Side-chain variants of a nanobody against a bacterial urease-associated protein

The target was a bacterial urease-associated protein, taken as this sequence: MQRYTPSRKDKMLELRPTCEHCNKGLPPESLEARICSYECTFCANCVNDILENVCPNCGGGFVPRPVRPAKNLKNDNFLGKNPASTKIKYRPVDLDAHALFAAAIKSIPAEKR

The starting binder was a nanobody, numbered sequentially along its chain: QVQLQESGGGLVQPGGSLRLSCAASGFLFDKYYMSWVRQAPGEGREWVSDIKPIGSKTFYADSVKGRFTIARDNVKNTLYLLMDSLKSDDTAVYYCARARGFGSRTEINYDHWGQGTQVTVSS

Folding the sequences together gives this model.
């Protein structure tokens, strides 16, 4: 039976280079990157201050993005083999519209949305 | 329509003080980062200060830290820059700007600008 092994890039977390809203740099070692369950990427300031922990695309909450190791600590699972994305996604949120969208959602704990 | 209108500039002696105001309308002021940016004669624009939407945190250029205070009144939709201990190097046109992010100094960070107000520090 032939073993199917999909590409790691197709199955792994995409480490996007910037915040979608403000374009702040979010290199792979950054502790300021935040992701929603659909992997939309924003910086911590935008998530806390203007998105109010409501993803503009899905309404879900955000979590800190994990850091991919810079060193080959085990089995070639590191940035040298699996580099961060260079694809910039710059889609500033209309904050007037987002405030209306988020108004009823932001007070609901993320697990109950 | 987004509008930002600065006021409060003028001529002042070194060591003096001024208070700049920026009246905002046409958007939900308390949902946006706001910034002050200045431009001295013959020079590019220089970032001065940022403030978060609720006013909980501020950030200053090293050249003005300890002398300038950014503040906002979200009831009156007004941004302020309180300038103390003014120096001749502070002479510039001061702009109020709506910013996409906090701590960014790039031009793309600012999506709307006021007309500017002139501050002149001279003996």
């Amino acid at each position: 039976m032939q073993r199917y092994t999909p590409s790691r890039k197709d199955k792994m977390l995409e480490l996007r280079p910037t915040c979608e809203h403000c374009n702040k740099g979010l290199p792979p070692e950054s502790l300021e990157a935040r992701i929603c369950s659909y992997e939309c990427t924003f910086c911590a300031n935008c998530v806390n201050d203007i998105l109010e922990n409501v993803c503009p695309n899905c309404g879900g909450g955000f979590v800190p993005r994990p850091v991919r190791p810079a060193k080959n600590l085990k089995n070639d699972n590191f940035l040298g083999k699996n580099p961060a994305s260079t694809k910039i996604k710059y889609r500033p949120v209309d904050l007037d519209a987002h405030a209306l969208f988020a108004a009823a959602i932001k007070s609901i704990p993320a697990e109950k949305r | 329509q987004v509008q930002l209108q600065e006021s409060g500039g003028g001529l002042v002696q070194p060591g003096g003080s001024l208070r700049l105001s920026c009246a905002a309308s046409g958007f939900l002021f308390d949902k946006y980062y706001m910034s002050w940016v200045r431009q001295a004669p013959g020079e590019g624009r220089e970032w001065v200060s940022d403030i978060k939407p609720i006013g909980s945190k501020t950030f200053y250029a090293d050249s003005v830290k300890g002398r300038f205070t950014i503040a906002r009144d979200n009831v009156k939709n007004t941004l302020y820059l309180l300038m103390d201990s003014l120096k001749s190097d502070d002479t510039a046109v001061y702009y109020c700007a709506r910013a996409r992010g906090f701590g960014s100094r790039t031009e793309i960070n600012y999506d709307h600008w006021g007309q500017g107000t002139q501050v002149t520090v001279s003996s």

All structures and binding effects described here were computed, and none was measured.

The first round put leucine in place of Tyr33 in the binder's CDR1, after which the binder was predicted to hold the target far more loosely than its parent, the starting design. Tyr33 had hydrogen-bonded to the target's Asp49 and the backbone of Asn45 while resting against Asp49 and Ile50. The variant could not be placed reliably, plausibly because leucine offered neither the hydroxyl nor the broad ring.

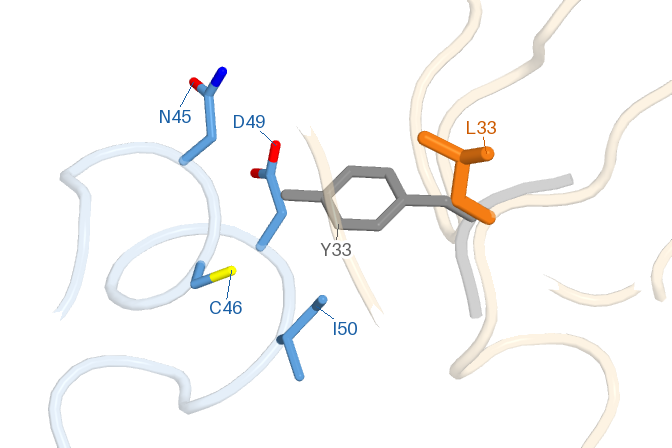
Leucine (orange) in place of Tyr33 (gray), with target residues Asn45, Cys46, Asp49 and Ile50 (blue). Here and below, any dashes link polar atoms that lie close in one sampled model; only those that persist from model to model count as bonds in the text.

With serine in place of Arg100 in CDR3, the binder was expected to bind much less avidly. The arginine had lain against the target's Cys22, Tyr90 and Pro92, hydrogen-bonding to Tyr90 and, through its backbone, to His21. No dependable complex emerged, and serine was probably too short to span this surface.

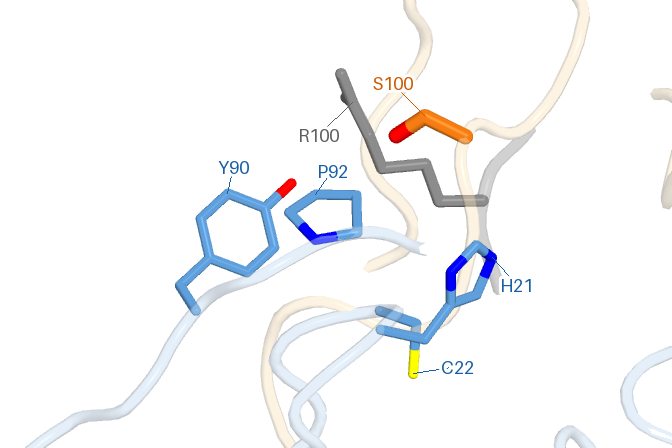
Serine in place of Arg100, overlaid on the parent's pose, with target residues His21, Cys22, Tyr90 and Pro92.

Predicted binding, given phenylalanine in place of Tyr32 in CDR1, dropped sharply. Tyr32 had sat against Leu95 and Asp96 on a target helix and hydrogen-bonded to Asp96. Removing only the hydroxyl left the binding mode uncertain, suggesting that a wholly nonpolar ring suited this partly charged site poorly.

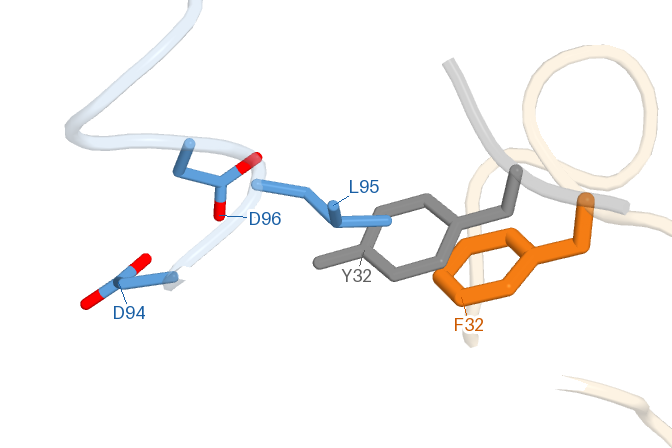
Phenylalanine in place of Tyr32, with target residues Asp94, Leu95 and Asp96.

The variant with arginine in place of Phe27 in CDR1 performed far worse than the parent in the predictions. Phe27 had only grazed the target's Asp96, and the variant had no reliable pose, so the contacts did not explain the loss. The ring may have supported the loop's shape.

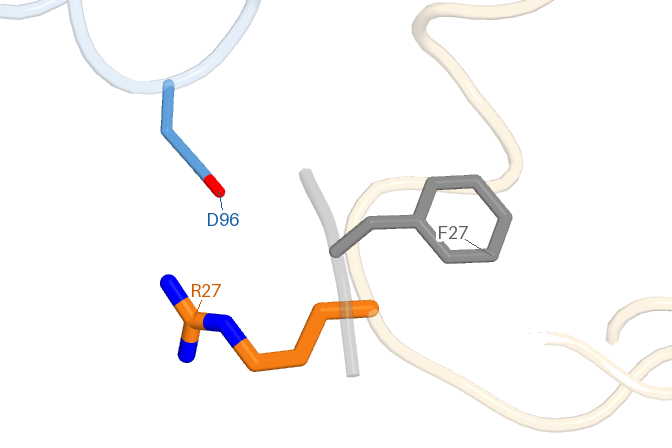
Arginine in place of Phe27, with target residue Asp96.

With proline in place of Phe102 in CDR3, computed binding was greatly reduced. The phenylalanine had merely brushed the target's Asn45, yet the variant could not be positioned with confidence. Losing the ring or constraining the backbone may have altered the loop that also carried Arg100.

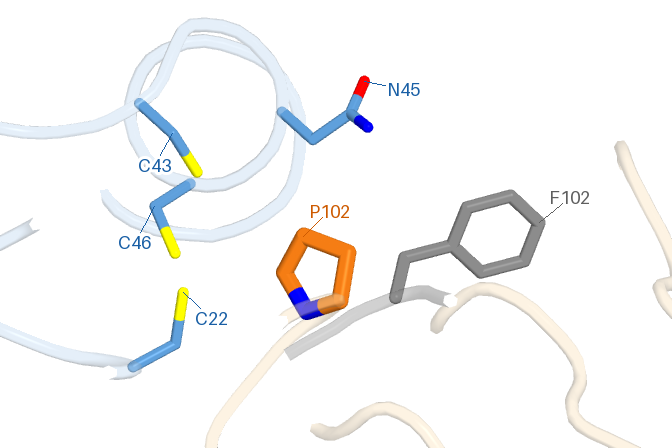
Proline in place of Phe102, with target residues Cys22, Cys43, Asn45 and Cys46.

After tyrosine was put in place of Lys31 in CDR1, the modelled binder held on far more loosely than the parent. Lys31 had formed a salt bridge with the target's Glu52 and touched Ala99, although it lay near the like charge of the target's Lys106. No convincing pose remained, suggesting that the salt bridge outweighed any repulsion.

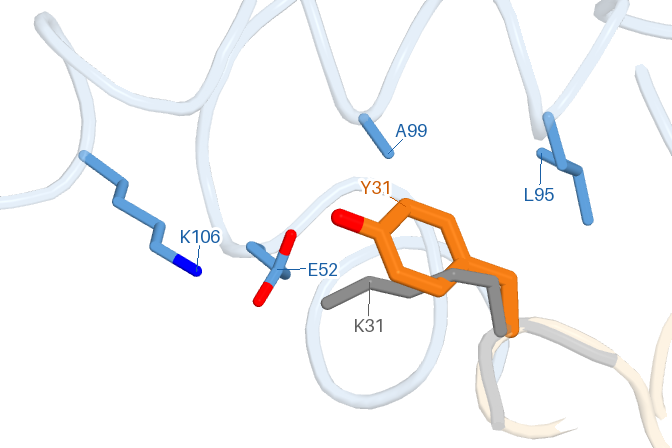
Tyrosine in place of Lys31, overlaid on the parent's pose, with target residues Glu52, Ala99 and Lys106.

With alanine in place of Ile108 in CDR3, the binder was predicted to bind more avidly, and this variant became the parent. Isoleucine had leaned on the target's Asn23, whereas alanine made no lasting contact. The contacts did not account for the gain, though a smaller side chain may have let the loop settle more comfortably.

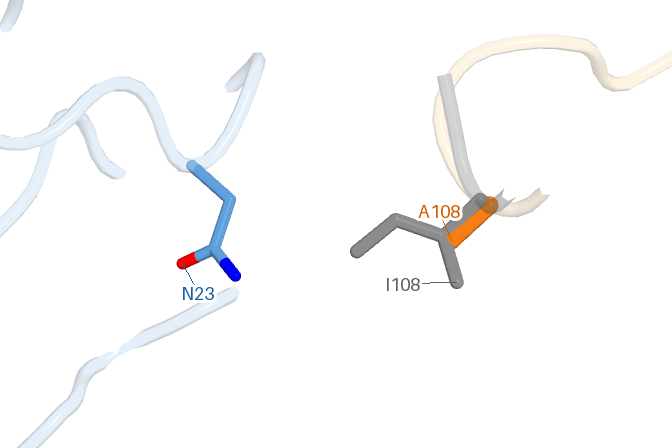
Alanine in place of Ile108, with target residue Asn23.

Computed binding, given leucine in place of Tyr32, fell steeply. The tyrosine's packing against the target's Leu95 and Asp96, and its hydrogen bond to Asp96, gave way to an uncertain arrangement. As with phenylalanine, hydrophobic bulk alone appeared insufficient here.

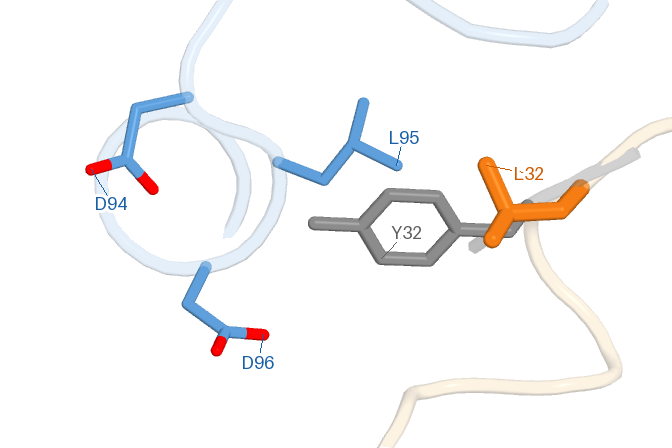
Leucine in place of Tyr32, with target residues Asp94, Leu95 and Asp96.

The variant with glycine in place of Phe102 was predicted to perform much worse than the parent. In this parent the ring rested on the target's Asn45, and without it no trustworthy complex was obtained. Since flexible glycine and rigid proline had both fared badly, the position seemed to need the ring itself or the loop shape that came with it.

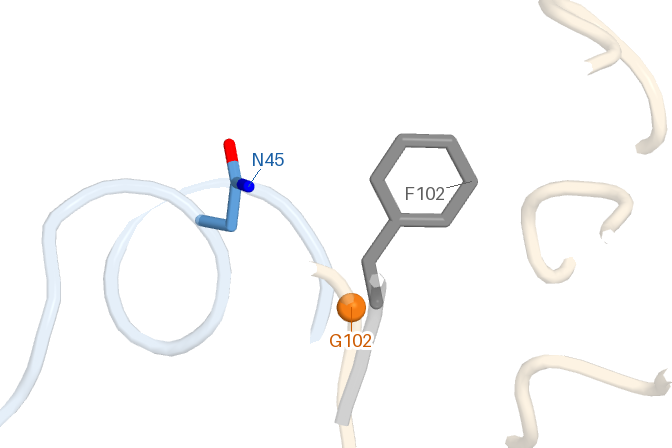
Glycine in place of Phe102, with target residue Asn45.

With histidine in place of Tyr32, modelled binding was roughly maintained, and the parent was retained. Histidine stayed against the target's Leu95 but lost the packing and hydrogen bond with Asp96. That bond therefore seemed dispensable. What histidine shared with tyrosine, and phenylalanine and leucine lacked, was an aromatic side chain with polar character.

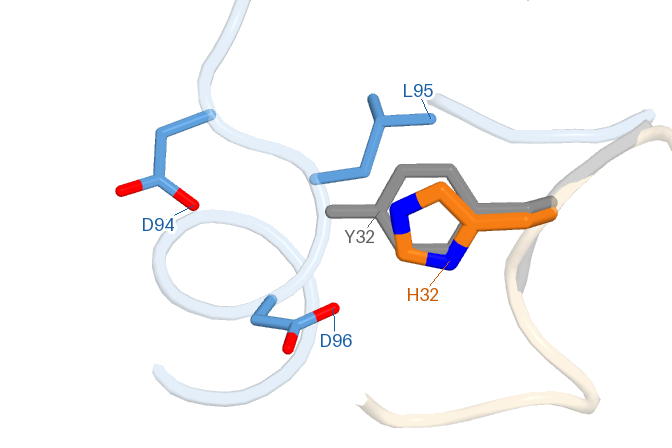
Histidine in place of Tyr32, with target residues Asp94, Leu95 and Asp96.

After aspartate was put in place of Gly101 in CDR3, the binder was expected to grip the target far less tightly. Glycine had made only glancing contact with the target's Cys22, and the variant's placement was unresolved. There may have been no room for a charged side chain, or the loop may have needed glycine's backbone freedom.

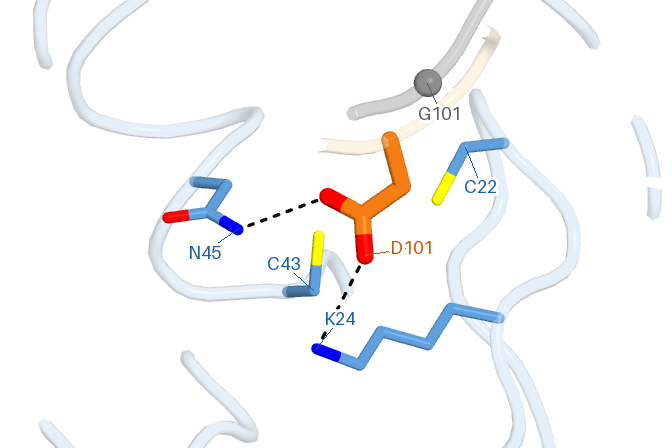
Aspartate in place of Gly101, with target residues Cys22, Lys24, Cys43 and Asn45.

With asparagine in place of Lys52 in CDR2, the modelled binder bound much less avidly. Lys52 had lain against the target's Asp49 and formed a salt bridge with it. A shorter, neutral amide could not supply that charge pairing, which probably explained why no clear binding mode emerged.

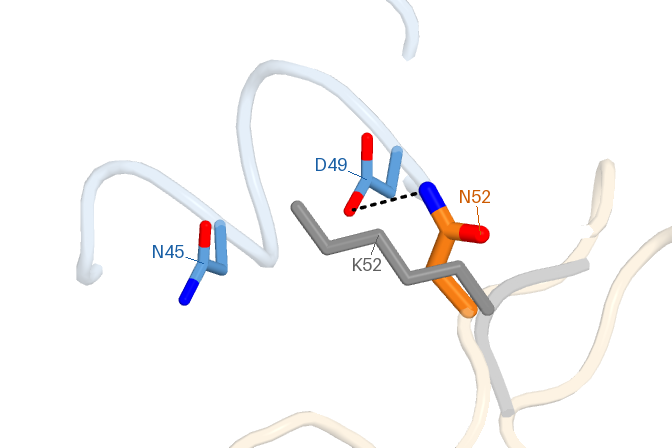
Asparagine in place of Lys52, with target residues Asn45 and Asp49.

Predicted binding, given phenylalanine in place of Leu28 in CDR1, rose, and the edit was carried forward alongside Ala108. Like leucine, phenylalanine touched the target's Asp96 and hydrogen-bonded to it through the binder's backbone, but it also reached Ala99 and Leu100. Covering this nonpolar stretch of the target helix was the likely source of the gain.

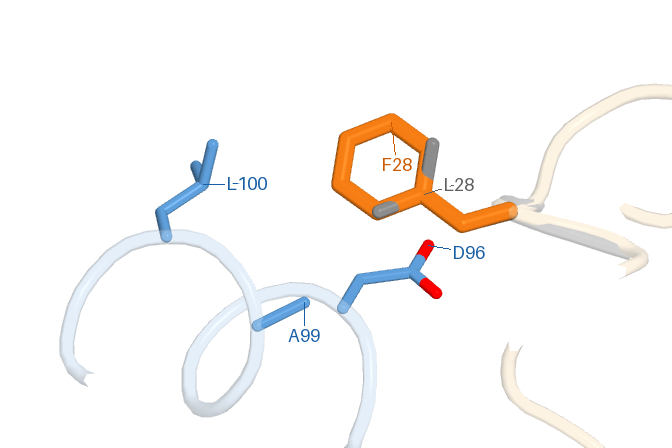
Phenylalanine in place of Leu28, with target residues Asp96, Ala99 and Leu100.

Proline in place of Phe102 was tried again on this new parent, and the variant performed far worse in the predictions. Where phenylalanine had just skimmed the target's Asn45, proline pressed against Cys22, Asn45 and Cys46. Elsewhere, however, the binder's Tyr32 and Tyr33 lost their hydrogen bonds to the target backbone at Asp96 and Asn45, respectively, and its Lys52 lost a hydrogen bond to Asn45. Closer local packing apparently came at the expense of the other loops' fit.

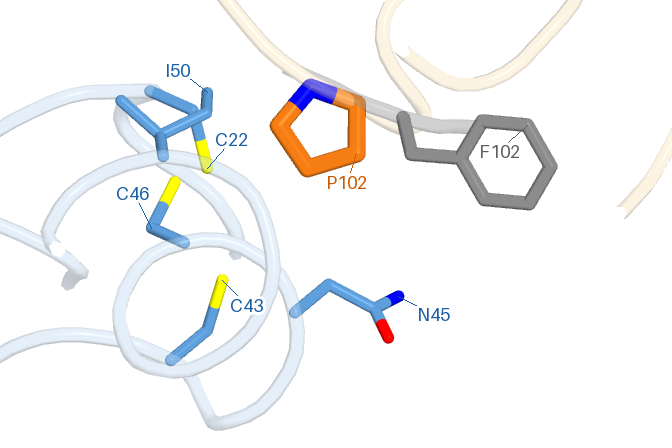
Proline in place of Phe102, with target residues Cys22, Asn45, Cys46 and Ile50.

With leucine in place of Lys52, expected binding was severely reduced. In this parent the lysine both paired with the target's Asp49 and hydrogen-bonded to Asn45. Leucine could do neither and gave no credible pose. Together with the asparagine result, this pointed to a need for lysine's charge and reach.

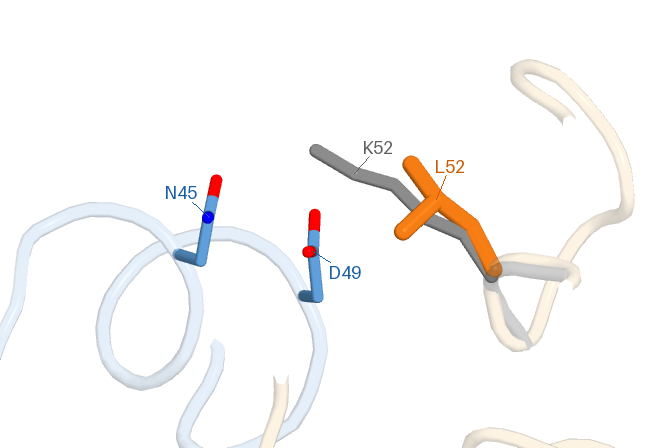
Leucine in place of Lys52, overlaid on the parent's pose, with target residues Asn45 and Asp49.

After tryptophan was put in place of Lys31, the binder was predicted to hold on far more weakly than the parent. Its position on the target was uncertain. Like tyrosine, tryptophan gave up the salt bridge to the target's Glu52, and its bulk may also have fitted poorly beside Ala99.

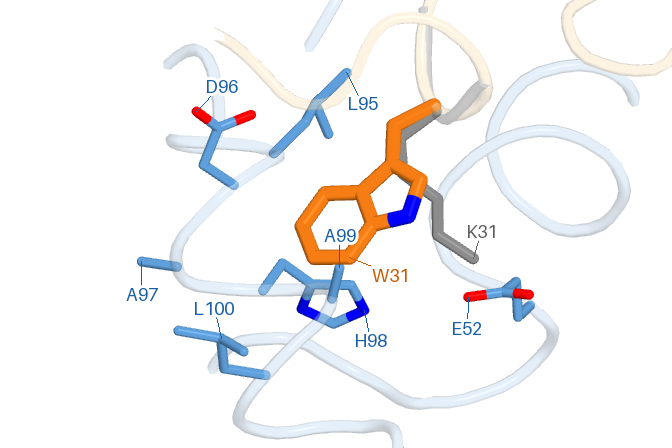
Tryptophan in place of Lys31, overlaid on the parent's pose, with target residues Glu52 and Leu95 through Leu100.

With valine in place of Ser104 in CDR3, the binder was computed to bind more avidly, and the variant became the parent. Serine had made no persistent contact, whereas valine settled against the target's Cys22, and the binder's Phe102 now rested on the target's Asn45. The small hydrophobic side chain probably suited the cysteine's largely nonpolar surface and helped to seat the loop.

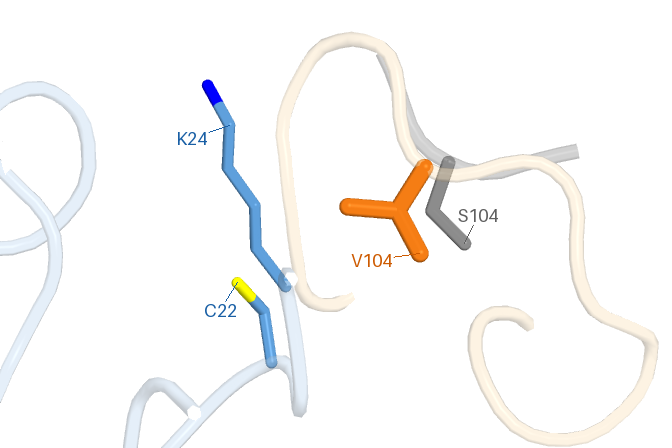
Valine in place of Ser104, with target residues Cys22 and Lys24.

Modelled binding, given leucine in place of Val104, stayed about level, so valine was kept. Leucine preserved the contact with the target's Cys22 and extended to Lys24, while the binder's Arg100 gained a hydrogen bond to the target's Tyr90. These additions brought no evident benefit, suggesting that covering Cys22 was the position's main contribution.

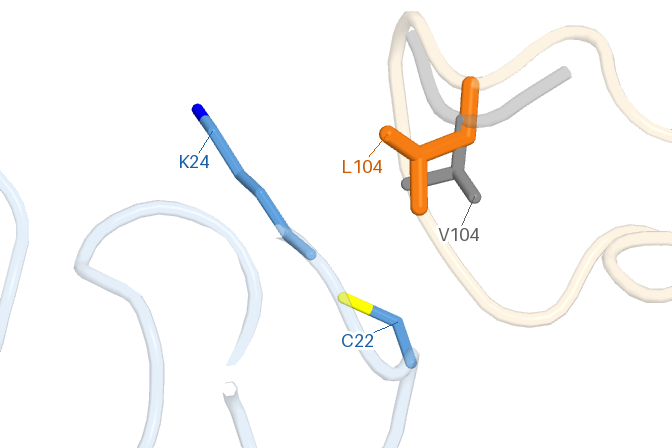
Leucine in place of Val104, with target residues Cys22 and Lys24.

The best design overall combined phenylalanine in place of Leu28, valine in place of Ser104 and alanine in place of Ile108. It was predicted to bind far better than the starting design, and its interface was modelled with confidence.

Its sequence was: QVQLQESGGGLVQPGGSLRLSCAASGFFFDKYYMSWVRQAPGEGREWVSDIKPIGSKTFYADSVKGRFTIARDNVKNTLYLLMDSLKSDDTAVYYCARARGFGVRTEANYDHWGQGTQVTVSS

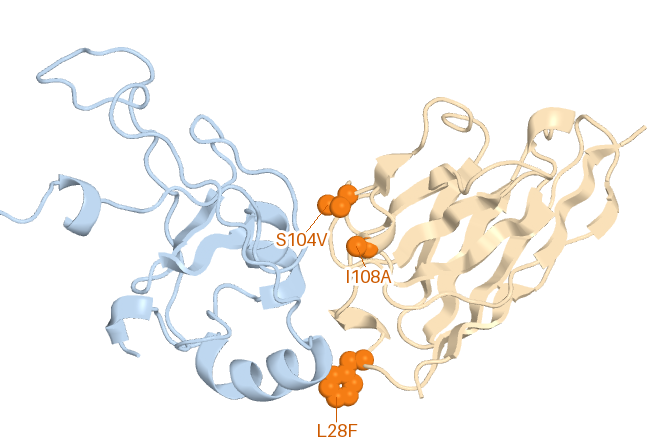
The whole final complex, with the target in pale blue, the binder in pale orange and the edited side chains Phe28, Val104 and Ala108 as orange spheres.

Taken together, the predictions favored a binder that met the target's acidic helical residues with charged and polar side chains. Lys31 and Lys52 of the binder paired with the target's Glu52 and Asp49, respectively, and its Tyr33 offered a ring and a hydroxyl to the helix bearing Asn45, Asp49 and Ile50. Binder position 32 appeared to need a polar aromatic side chain, tyrosine or histidine, beside the target's Leu95. In CDR3, the long Arg100 spanned the target loops at His21, Cys22 and Pro92, with Gly101 and Phe102 best left intact.

Around this core, the predictions favored hydrophobic cover, with phenylalanine at binder position 28 over the target's Ala99 and Leu100, and valine or leucine at 104 against the target's Cys22. They also preferred the small alanine to isoleucine at 108. They disfavored trading either lysine for a neutral residue, placing nonpolar side chains at 32 or 33, shortening Arg100, introducing charge at 27 or 101, and putting proline or glycine at 102. Added contacts alone did not ensure better predicted binding, least of all when hydrogen bonds elsewhere were lost in exchange.